Mutating a nanobody against a DUF721 domain-containing protein

The target was a DUF721 domain-containing protein from the FCB group: MRKINSAIDRIVARIAGGNAMLEHRALRDWNVVVGKVVAQVSVPVRVVKGTLYVSVKNSTWRQELSMLKPQILKKYEEKFGAGIIRDIHFQ

The starting nanobody, numbered sequentially rather than by an antibody scheme, was: QVQLAESGGGLVQPGGSLRLSCSASGGTDSILAMGWYRQAPGKQRELVASISFDPNGFTNYADSVKGRFTISRDNVEKRVYLEMNNLKPEDTAVYYCNARTPDDRYWGQGTQVTVSS

Structure prediction before any mutation:
């Protein structure tokens, strides 16, 4: 008899994304997701535990891009599904 | 050098509306985003709204103006507009147009907005 917890655990594991391929594509697709304006002032660096790390040209742009985080995360959810990129860290 | 010209400030009663305009000239091909900042007496300059100049058209708004202010742009003419509705006394400030290139920021001379009964 399959437990309800077992089915939920499989869904959570799939959503939590041990999927290195999807995280790699999410990293590679930064320019497509954010467009050329943001891409001219930022470079994606890595994904760690669902957090995308992005290097930004200077502190002024870092502040502005941080304000855009909800909009960028929505675009990632639309393109890759929930749970692949859950947060962005601008450095 | 990018040069910015603002217009549309003035005196208005609470609940009223104003529309600010800003045009950019000189070296405008490198402009990535434009927007508005404001500075009230005794306070630091703060972002009011900004918009990016690519197909995404990303916008930022200060929390205090969300739902009341709308930024828009004309990519061809390198202009931005700020529609300010339901103005409150706390919106009183000098409003500065801002343009940003990858490395630099440019400012207009500022236009006074006064909301007073």

Every structure and binding outcome here was predicted, with no experimental measurement behind it.

The p.Phe58Ser variant's affinity was estimated to be lower than that of the starting sequence. Phe58, in the binder's CDR2, had rested against target Val34, Val38, Leu68, Gln71 and Lys75. With serine, no reliable complex was obtained, probably because a small polar side chain could not cover this largely hydrophobic patch. The starting sequence remained the parent.

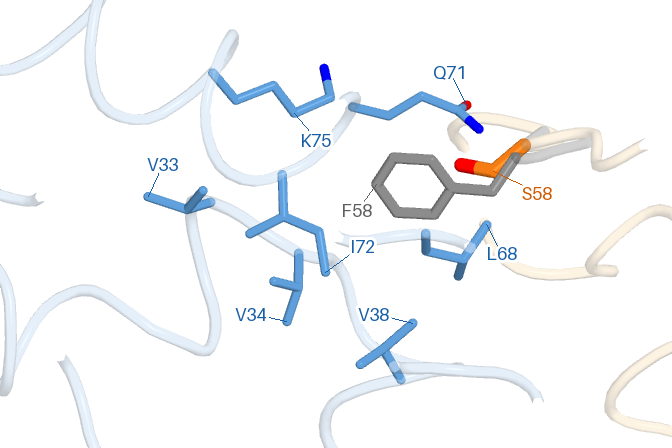
The p.Phe58Ser variant is overlaid on the parent pose near target Val34, Val38 and Leu68, with the old side chain gray, the new one orange and target residues blue. The close-ups each come from a single predicted structure, whose polar contacts are dashed; some don't hold up in repeat predictions, and the text doesn't count them.

The complex with the p.Asp54Tyr variant was predicted to be less tight than the parent's. Asp54, in CDR2, had touched target Val37 and hydrogen-bonded to its backbone. A short carboxylate suits a backbone amide, whereas tyrosine may have been too large for that approach. The variant's placement was uncertain, and the mutation was dropped.

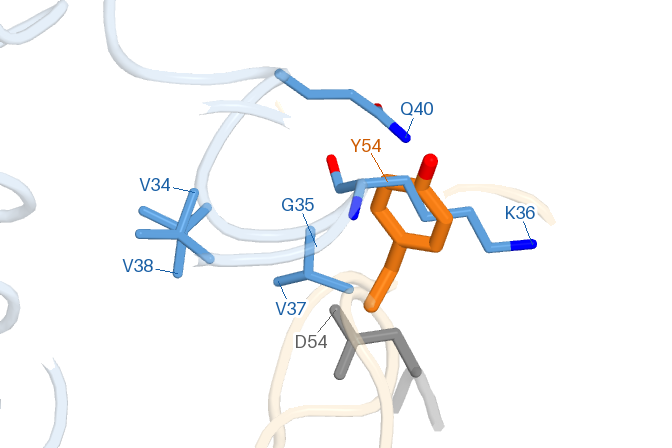
The p.Asp54Tyr variant is overlaid on the parent pose near target Lys36 and Val37.

With p.Asp54Pro and p.Asn56Arg, the modelled binder appeared to hold the target less tightly. These CDR2 residues had hydrogen-bonded to the target backbone, Asp54 at Val37 and Asn56 at Val34. Proline restricts a loop and arginine is much longer than asparagine, so either might explain why no clear binding mode emerged. Neither was kept.

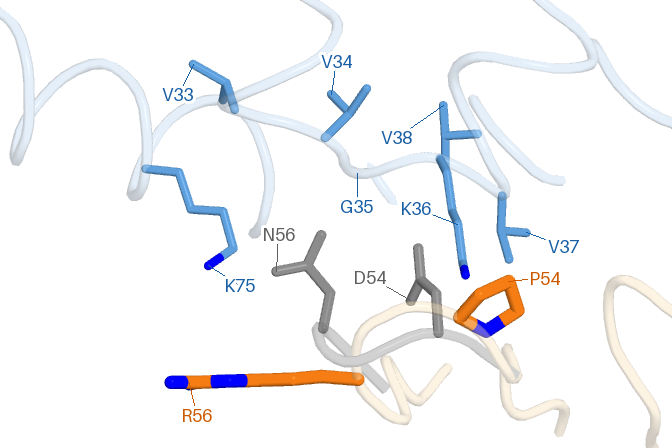
The p.Asp54Pro and p.Asn56Arg variant is overlaid on the parent pose near target Val34 and Val37.

The prediction for p.Ala33Asp was that it weakened binding. Ala33, in CDR1, had only grazed target Trp61, and the variant could not be placed reliably. Partly burying a charge beside an aromatic ring was a plausible cost, because aspartate must give up water to sit there. Alanine stayed.

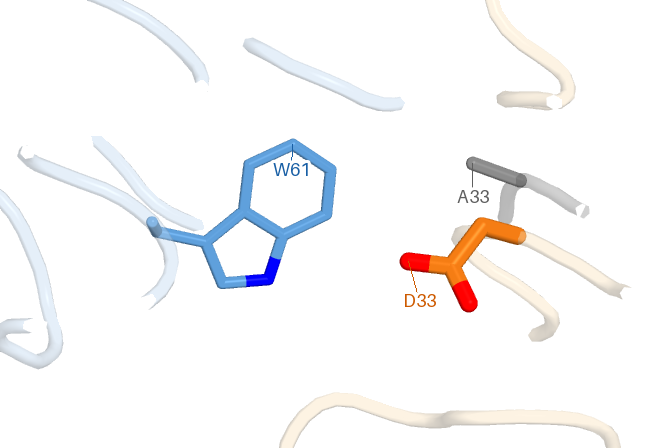
The p.Ala33Asp mutation is shown beside target Trp61.

When the binder took on p.Thr101Ser and p.Asp103Gly, the computed result was a loss in binding strength. In CDR3, Thr101 had lightly touched target Trp61, while Asp103 had formed a salt bridge with target Lys57. The variant's geometry was unresolved. Removing the charge and loosening the loop with glycine could have hurt, but the serine's share was unknown. Both were discarded.

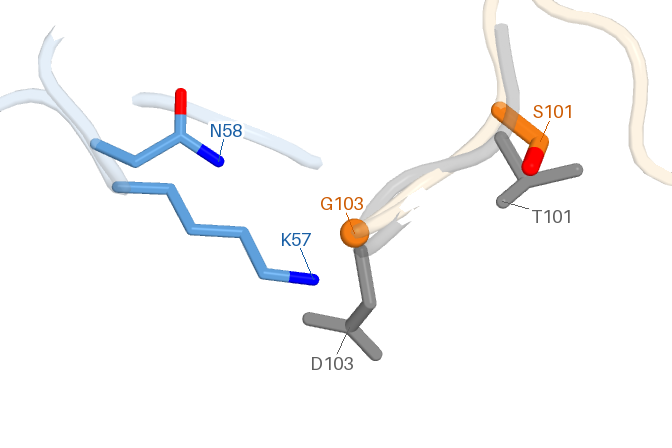
The p.Thr101Ser and p.Asp103Gly mutations are shown with target Lys57 and Asn58.

Once p.Arg100Lys and p.Pro102Ala were made, the binder was expected to bind better. In CDR3, Lys100 preserved arginine's contact with target Trp61 and salt bridge to Glu64, and also reached Thr60. Ala102 kept proline's contact with target Lys57 and backbone hydrogen bond to Trp61, adding another to Asn58. The loop may have settled more closely onto the target, although neither mutation could be credited alone. Both entered the parent sequence.

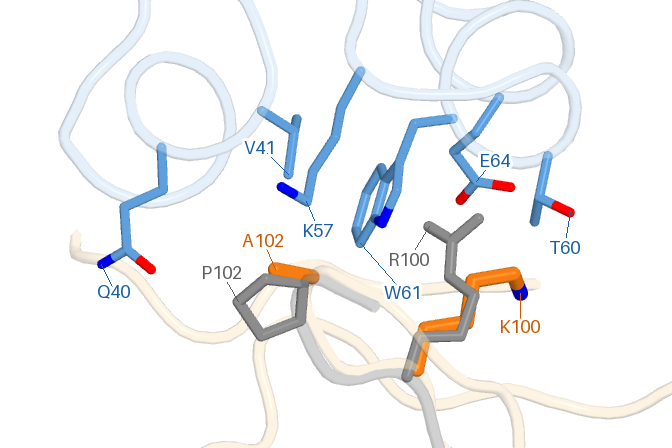
The p.Arg100Lys and p.Pro102Ala mutations are shown with target Lys57, Thr60, Trp61 and Glu64.

The p.Asn56Tyr variant's affinity was estimated to be far below that of the new parent sequence. Asn56 had hydrogen-bonded to the backbone of target Val34, and with tyrosine no dependable arrangement was found. The large, rigid ring may have fitted poorly where CDR2 ran close to the target's main chain. The parent was unchanged.

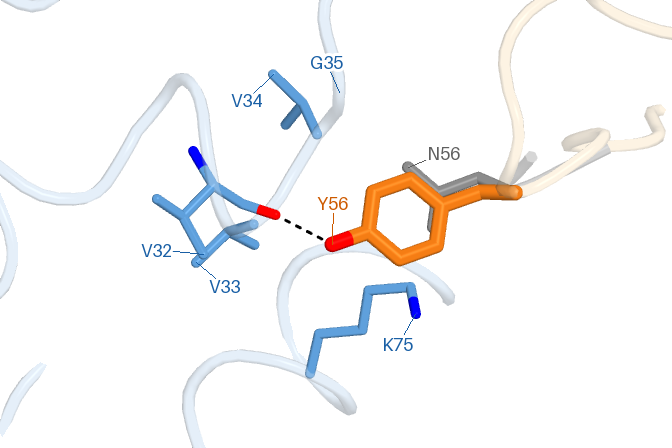
The p.Asn56Tyr mutation is shown with target Val34, Gly35 and Lys75.

The complex carrying p.Leu32Asn and p.Phe58His was predicted to be much less tight. Leu32, in CDR1, had lain against target Val37, Gln40 and Trp61, while Phe58 had covered the patch around target Val38 and Leu68. Both mutations put more polar groups against mostly nonpolar surfaces, a likely reason why the binder found no convincing position. Their effects could not be separated, and both were dropped.

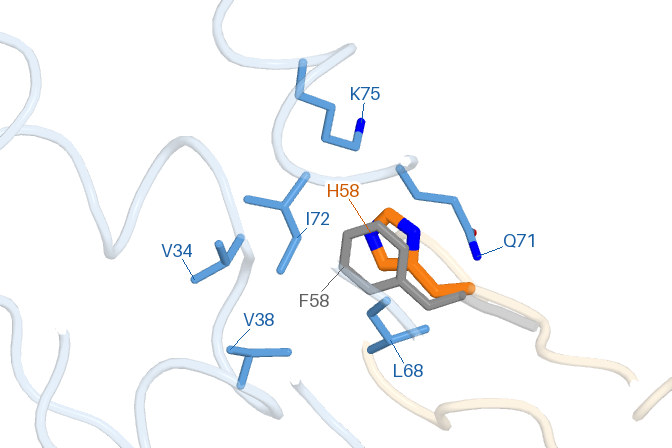
The p.Phe58His mutation is overlaid on the parent pose near target Val38, Leu68 and Ile72.

With p.Thr59Lys, the modelled binder appeared to hold the target about as tightly as before. This CDR2 position hydrogen-bonded to target Gln71 through its own backbone, and lysine did so just as threonine had, which probably explained the tolerance. Binder Ser52 also regained contact with target Val37, without evident benefit. The parent sequence kept threonine.

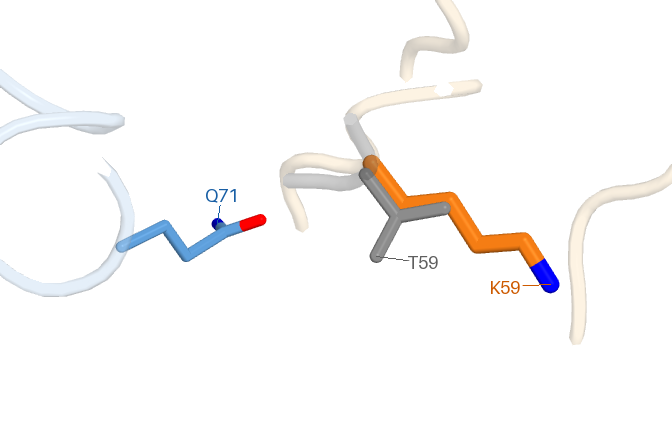
The p.Thr59Lys mutation is shown beside target Gln71.

The expectation for p.Ala102Val was weaker binding. Valine retained this CDR3 position's contact with target Lys57 and its backbone hydrogen bonds to Asn58 and Trp61, and even added contact with target Val41. The contacts therefore did not explain the decline: touching more of the target was no guarantee of improvement. Alanine was retained.

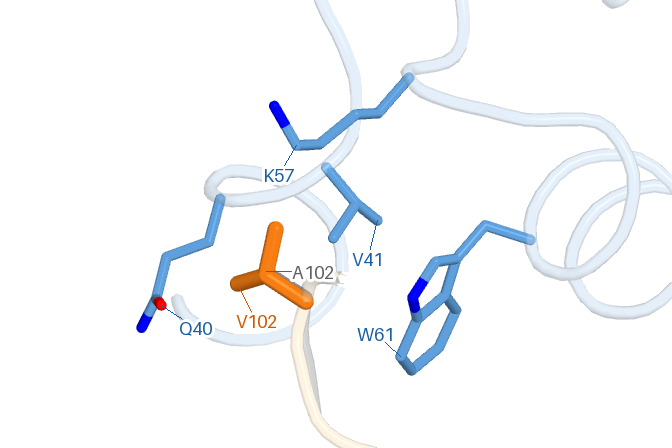
The p.Ala102Val mutation is shown with target Val41, Lys57 and Trp61.

Giving the binder p.Phe58Leu and p.Arg105Pro resulted in a large loss of predicted binding. Phe58 had spanned target residues from two helices, whereas Arg105, in CDR3, had only brushed target Thr60. No trustworthy complex emerged. Leucine may have lacked the ring's breadth, or proline may have distorted CDR3, since even a residue with little target contact can shape a loop. Neither was carried forward.

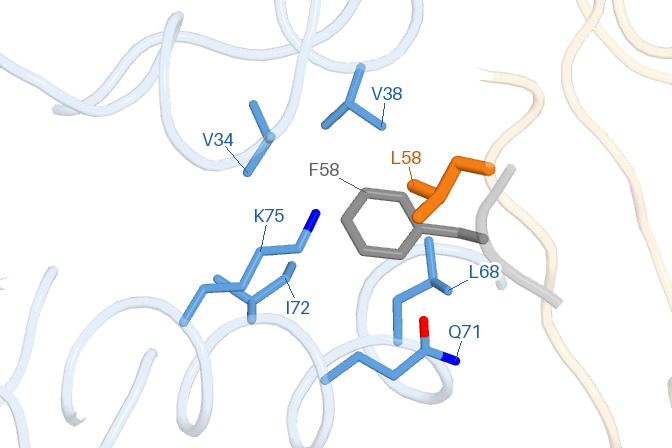
The p.Phe58Leu mutation is shown with target Val34, Val38, Leu68 and Gln71.

After p.Asp54Val was made, the binder was expected to bind far worse. Aspartate had both touched target Val37 and hydrogen-bonded to its backbone, while the valine variant had no well-defined placement. Although valine might seem a natural partner for another valine, its side chain cannot form hydrogen bonds. Together with the earlier replacements, this suggested a need for a short polar group, and Asp54 stayed.

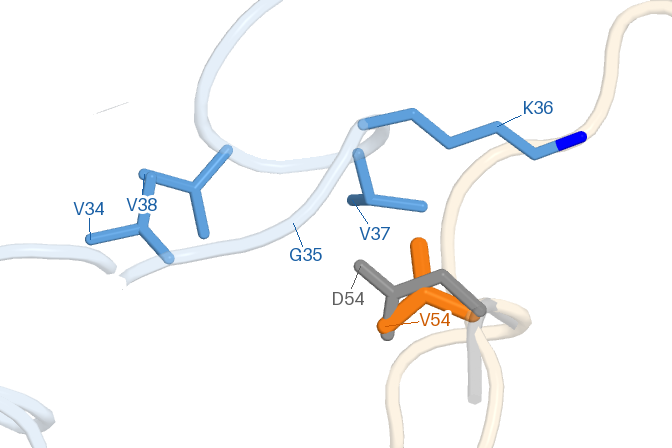
The p.Asp54Val variant is overlaid on the parent pose near target Gly35, Lys36 and Val37.

The affinity of the p.Leu32Phe and p.Thr101Ser variant was estimated to be much lower than the parent's. Leu32 had fitted against target Val37, Gln40 and Trp61, and the backbone of binder Thr101 had hydrogen-bonded to that same tryptophan. The new interface could not be established. Phenylalanine may have crowded the site, but serine had also appeared in an earlier unfavorable pair, so either could have been responsible. Both were rejected.

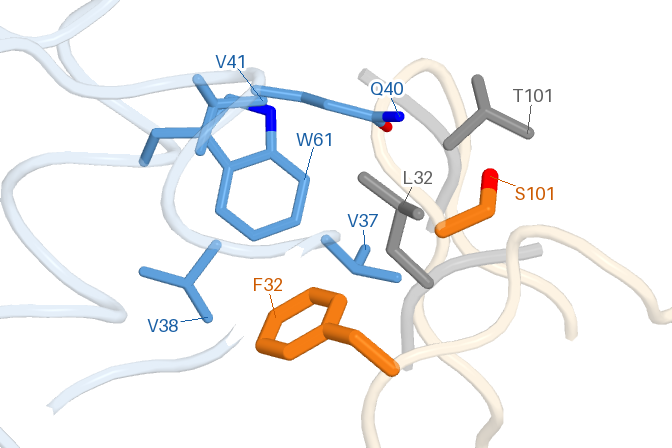
The p.Leu32Phe and p.Thr101Ser mutations are shown with target Val37, Gln40 and Trp61.

The complex carrying p.Thr101Ile and p.Asp103Leu was computed to be far less tight. In the parent, Thr101 had supplied its backbone hydrogen bond to target Trp61 and Asp103 its salt bridge to target Lys57. Leucine could not pair with that charge, and isoleucine may have disturbed CDR3, but the structure was too uncertain to tell which mattered. The parent sequence stood.

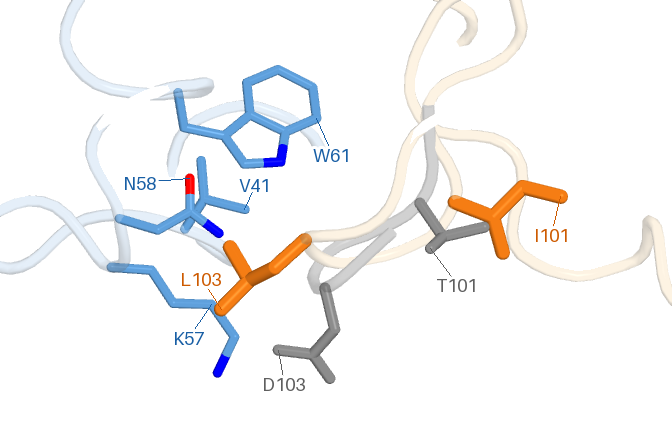
The p.Thr101Ile and p.Asp103Leu variant is overlaid on the parent pose near target Lys57 and Trp61.

With p.Ala33Leu, the modelled binder appeared to hold the target more tightly. Where alanine had scarcely reached target Trp61, leucine lay against both Trp61 and Glu64, apparently filling spare room with a nonpolar group that suited the site better than aspartate had. Elsewhere, binder Ser52 gained contact with target Val37, Asp54 a hydrogen bond to the backbone of target Lys36, and framework Asn60 one to target Glu64. Binder Asn56 lost its bond to the target's Val34 backbone. This variant became the parent sequence.

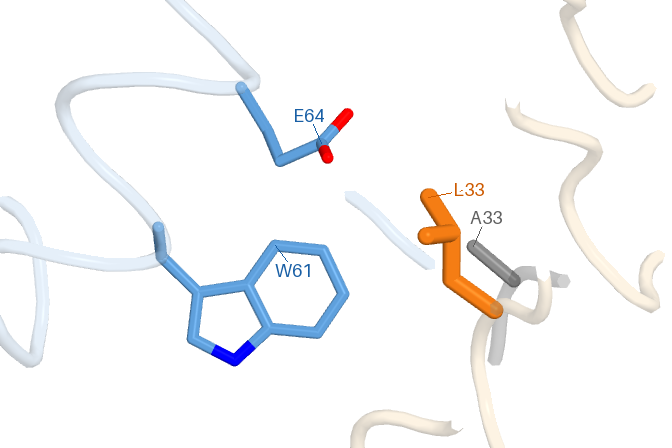
The p.Ala33Leu mutation is shown with target Trp61 and Glu64.

The prediction for p.Ser52Tyr with p.Phe58Ser was that they weakened binding. In CDR2, Ser52 had touched only target Val37, while tyrosine also reached Val38, Trp61, Leu65 and Leu68. However, Phe58's contact with target Val38 and Leu68 gave way to serine's glancing touch on Leu68 and Gln71. Binder Asp54 lost its hydrogen bonds to the target backbone at Lys36 and Val37, and binder Asn60 its bond to Glu64. The new ring seemingly did not offset these losses, and the pair was dropped.

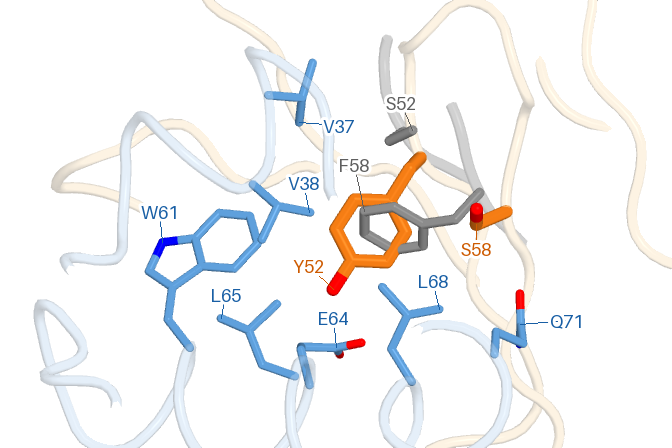
The p.Ser52Tyr and p.Phe58Ser mutations are shown with target Val37, Val38, Trp61 and Leu68.

When the binder took on p.Asn56Leu, the result was an improvement in predicted binding. In this parent, Asn56 no longer had a consistent partner on the target. Leucine settled against target Val34, and binder Leu32 regained contact with target Gln40. An idle polar group had apparently become a useful hydrophobic one, without tyrosine's bulk. The mutation joined the parent sequence.

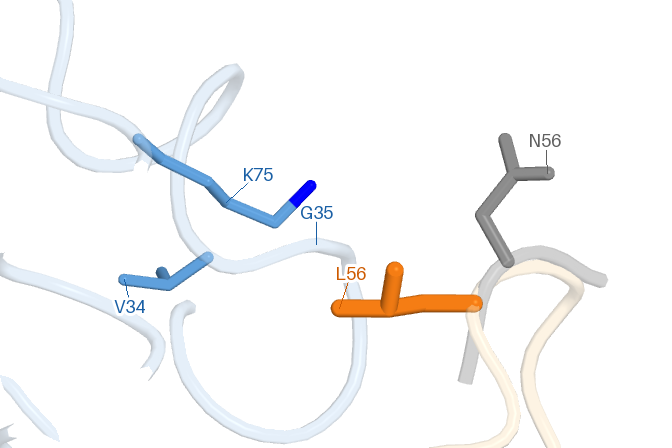
The p.Asn56Leu mutation is shown with target Val34, Gly35 and Lys75.

Once p.Leu33Ile and p.Thr59Pro were made, the binder was expected to bind much worse. Leu33 had rested on target Trp61 and Glu64, while Thr59 had only skimmed target Leu68 and Gln71. The variant had no credible bound arrangement. Isoleucine branches nearer the backbone and proline removes a backbone hydrogen-bond donor, so either could have upset the local shape. Neither was kept.

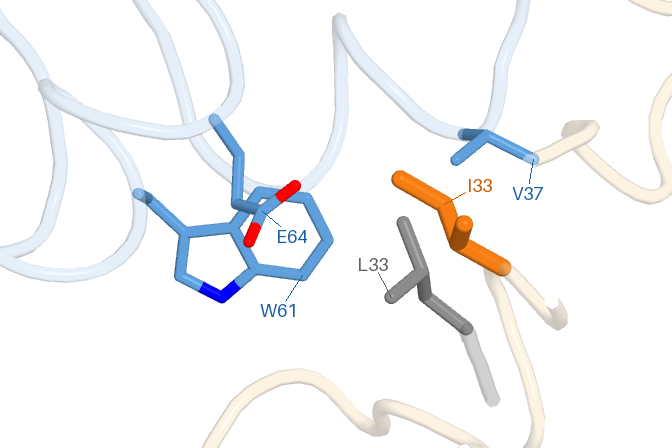
The p.Leu33Ile mutation is shown with target Val37, Trp61 and Glu64.

The affinity of the p.Ser52Ile and p.Arg105Gln variant was estimated to be higher than the parent's. Ile52 contacted target Val37 as serine had, Gln105 remained as marginal to target Thr60 as arginine, and binder Phe58 lost contact with target Val38. Isoleucine may have matched the nonpolar Val37 better, but the contacts did not explain the gain, and neither mutation was tried alone. Both were kept.

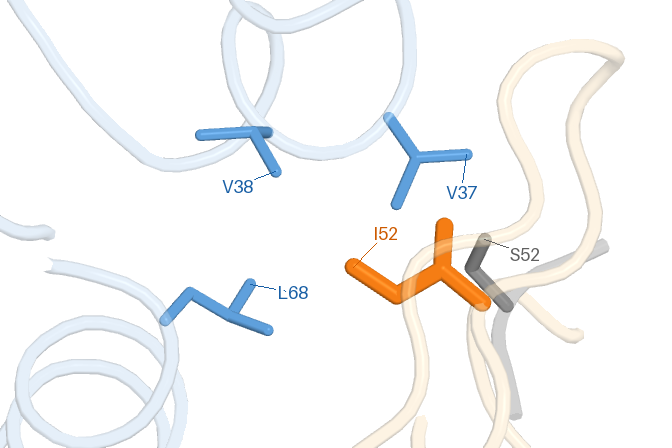
The p.Ser52Ile mutation is shown with target Val37, Val38 and Leu68.

That variant was the best overall and was predicted to bind far better than the starting nanobody. It carried p.Ala33Leu, p.Ser52Ile, p.Asn56Leu, p.Arg100Lys, p.Pro102Ala and p.Arg105Gln: QVQLAESGGGLVQPGGSLRLSCSASGGTDSILLMGWYRQAPGKQRELVASIIFDPLGFTNYADSVKGRFTISRDNVEKRVYLEMNNLKPEDTAVYYCNAKTADDQYWGQGTQVTVSS

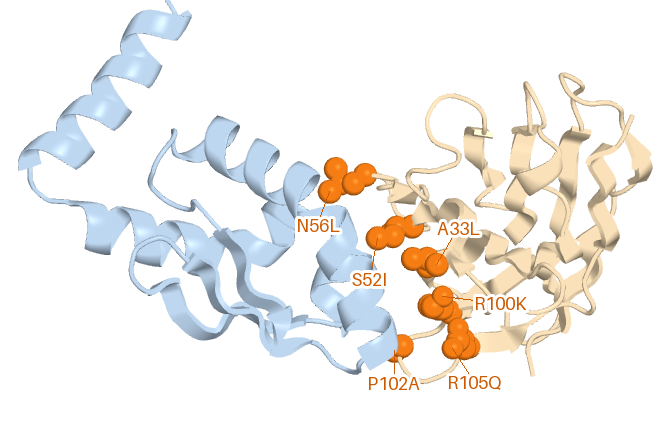
The whole final complex is shown with the target pale blue, the binder pale orange and the side chains that differ from the start as orange spheres.

The predictions favored a binder that covered the target's hydrophobic helical surface with nonpolar side chains of suitable size. In CDR1, that meant leucines at 32 and 33 against target Trp61. In CDR2, it meant Leu56 on target Val34 and the aromatic Phe58 across target Val34, Leu68, Gln71, Ile72 and Lys75, with Ile52 on target Val37 favored as part of a pair. Framework Leu47, which was never varied, covered target Met67.

Around this surface, the favored design supplied well-placed polar partners. Binder Asp54 met the target backbone at Lys36 and Val37, Asp103 paired with target Lys57, and Lys100 paired with target Glu64, which also received hydrogen bonds from binder Ser50 and Asn60. Binder positions 59, 101 and 102 hydrogen-bonded through their backbones, with lysine tolerated at 59, threonine retained at 101 and the small alanine preferred to valine at 102.

The predictions argued against replacing Asp54, shrinking Phe58 or making it polar, and placing a negative charge at 33 or a bulky ring at 56. With less certainty, because the mutations came in pairs, they also disfavored replacing Leu32, Thr101 or Asp103 and introducing proline at 54, 59 or 105.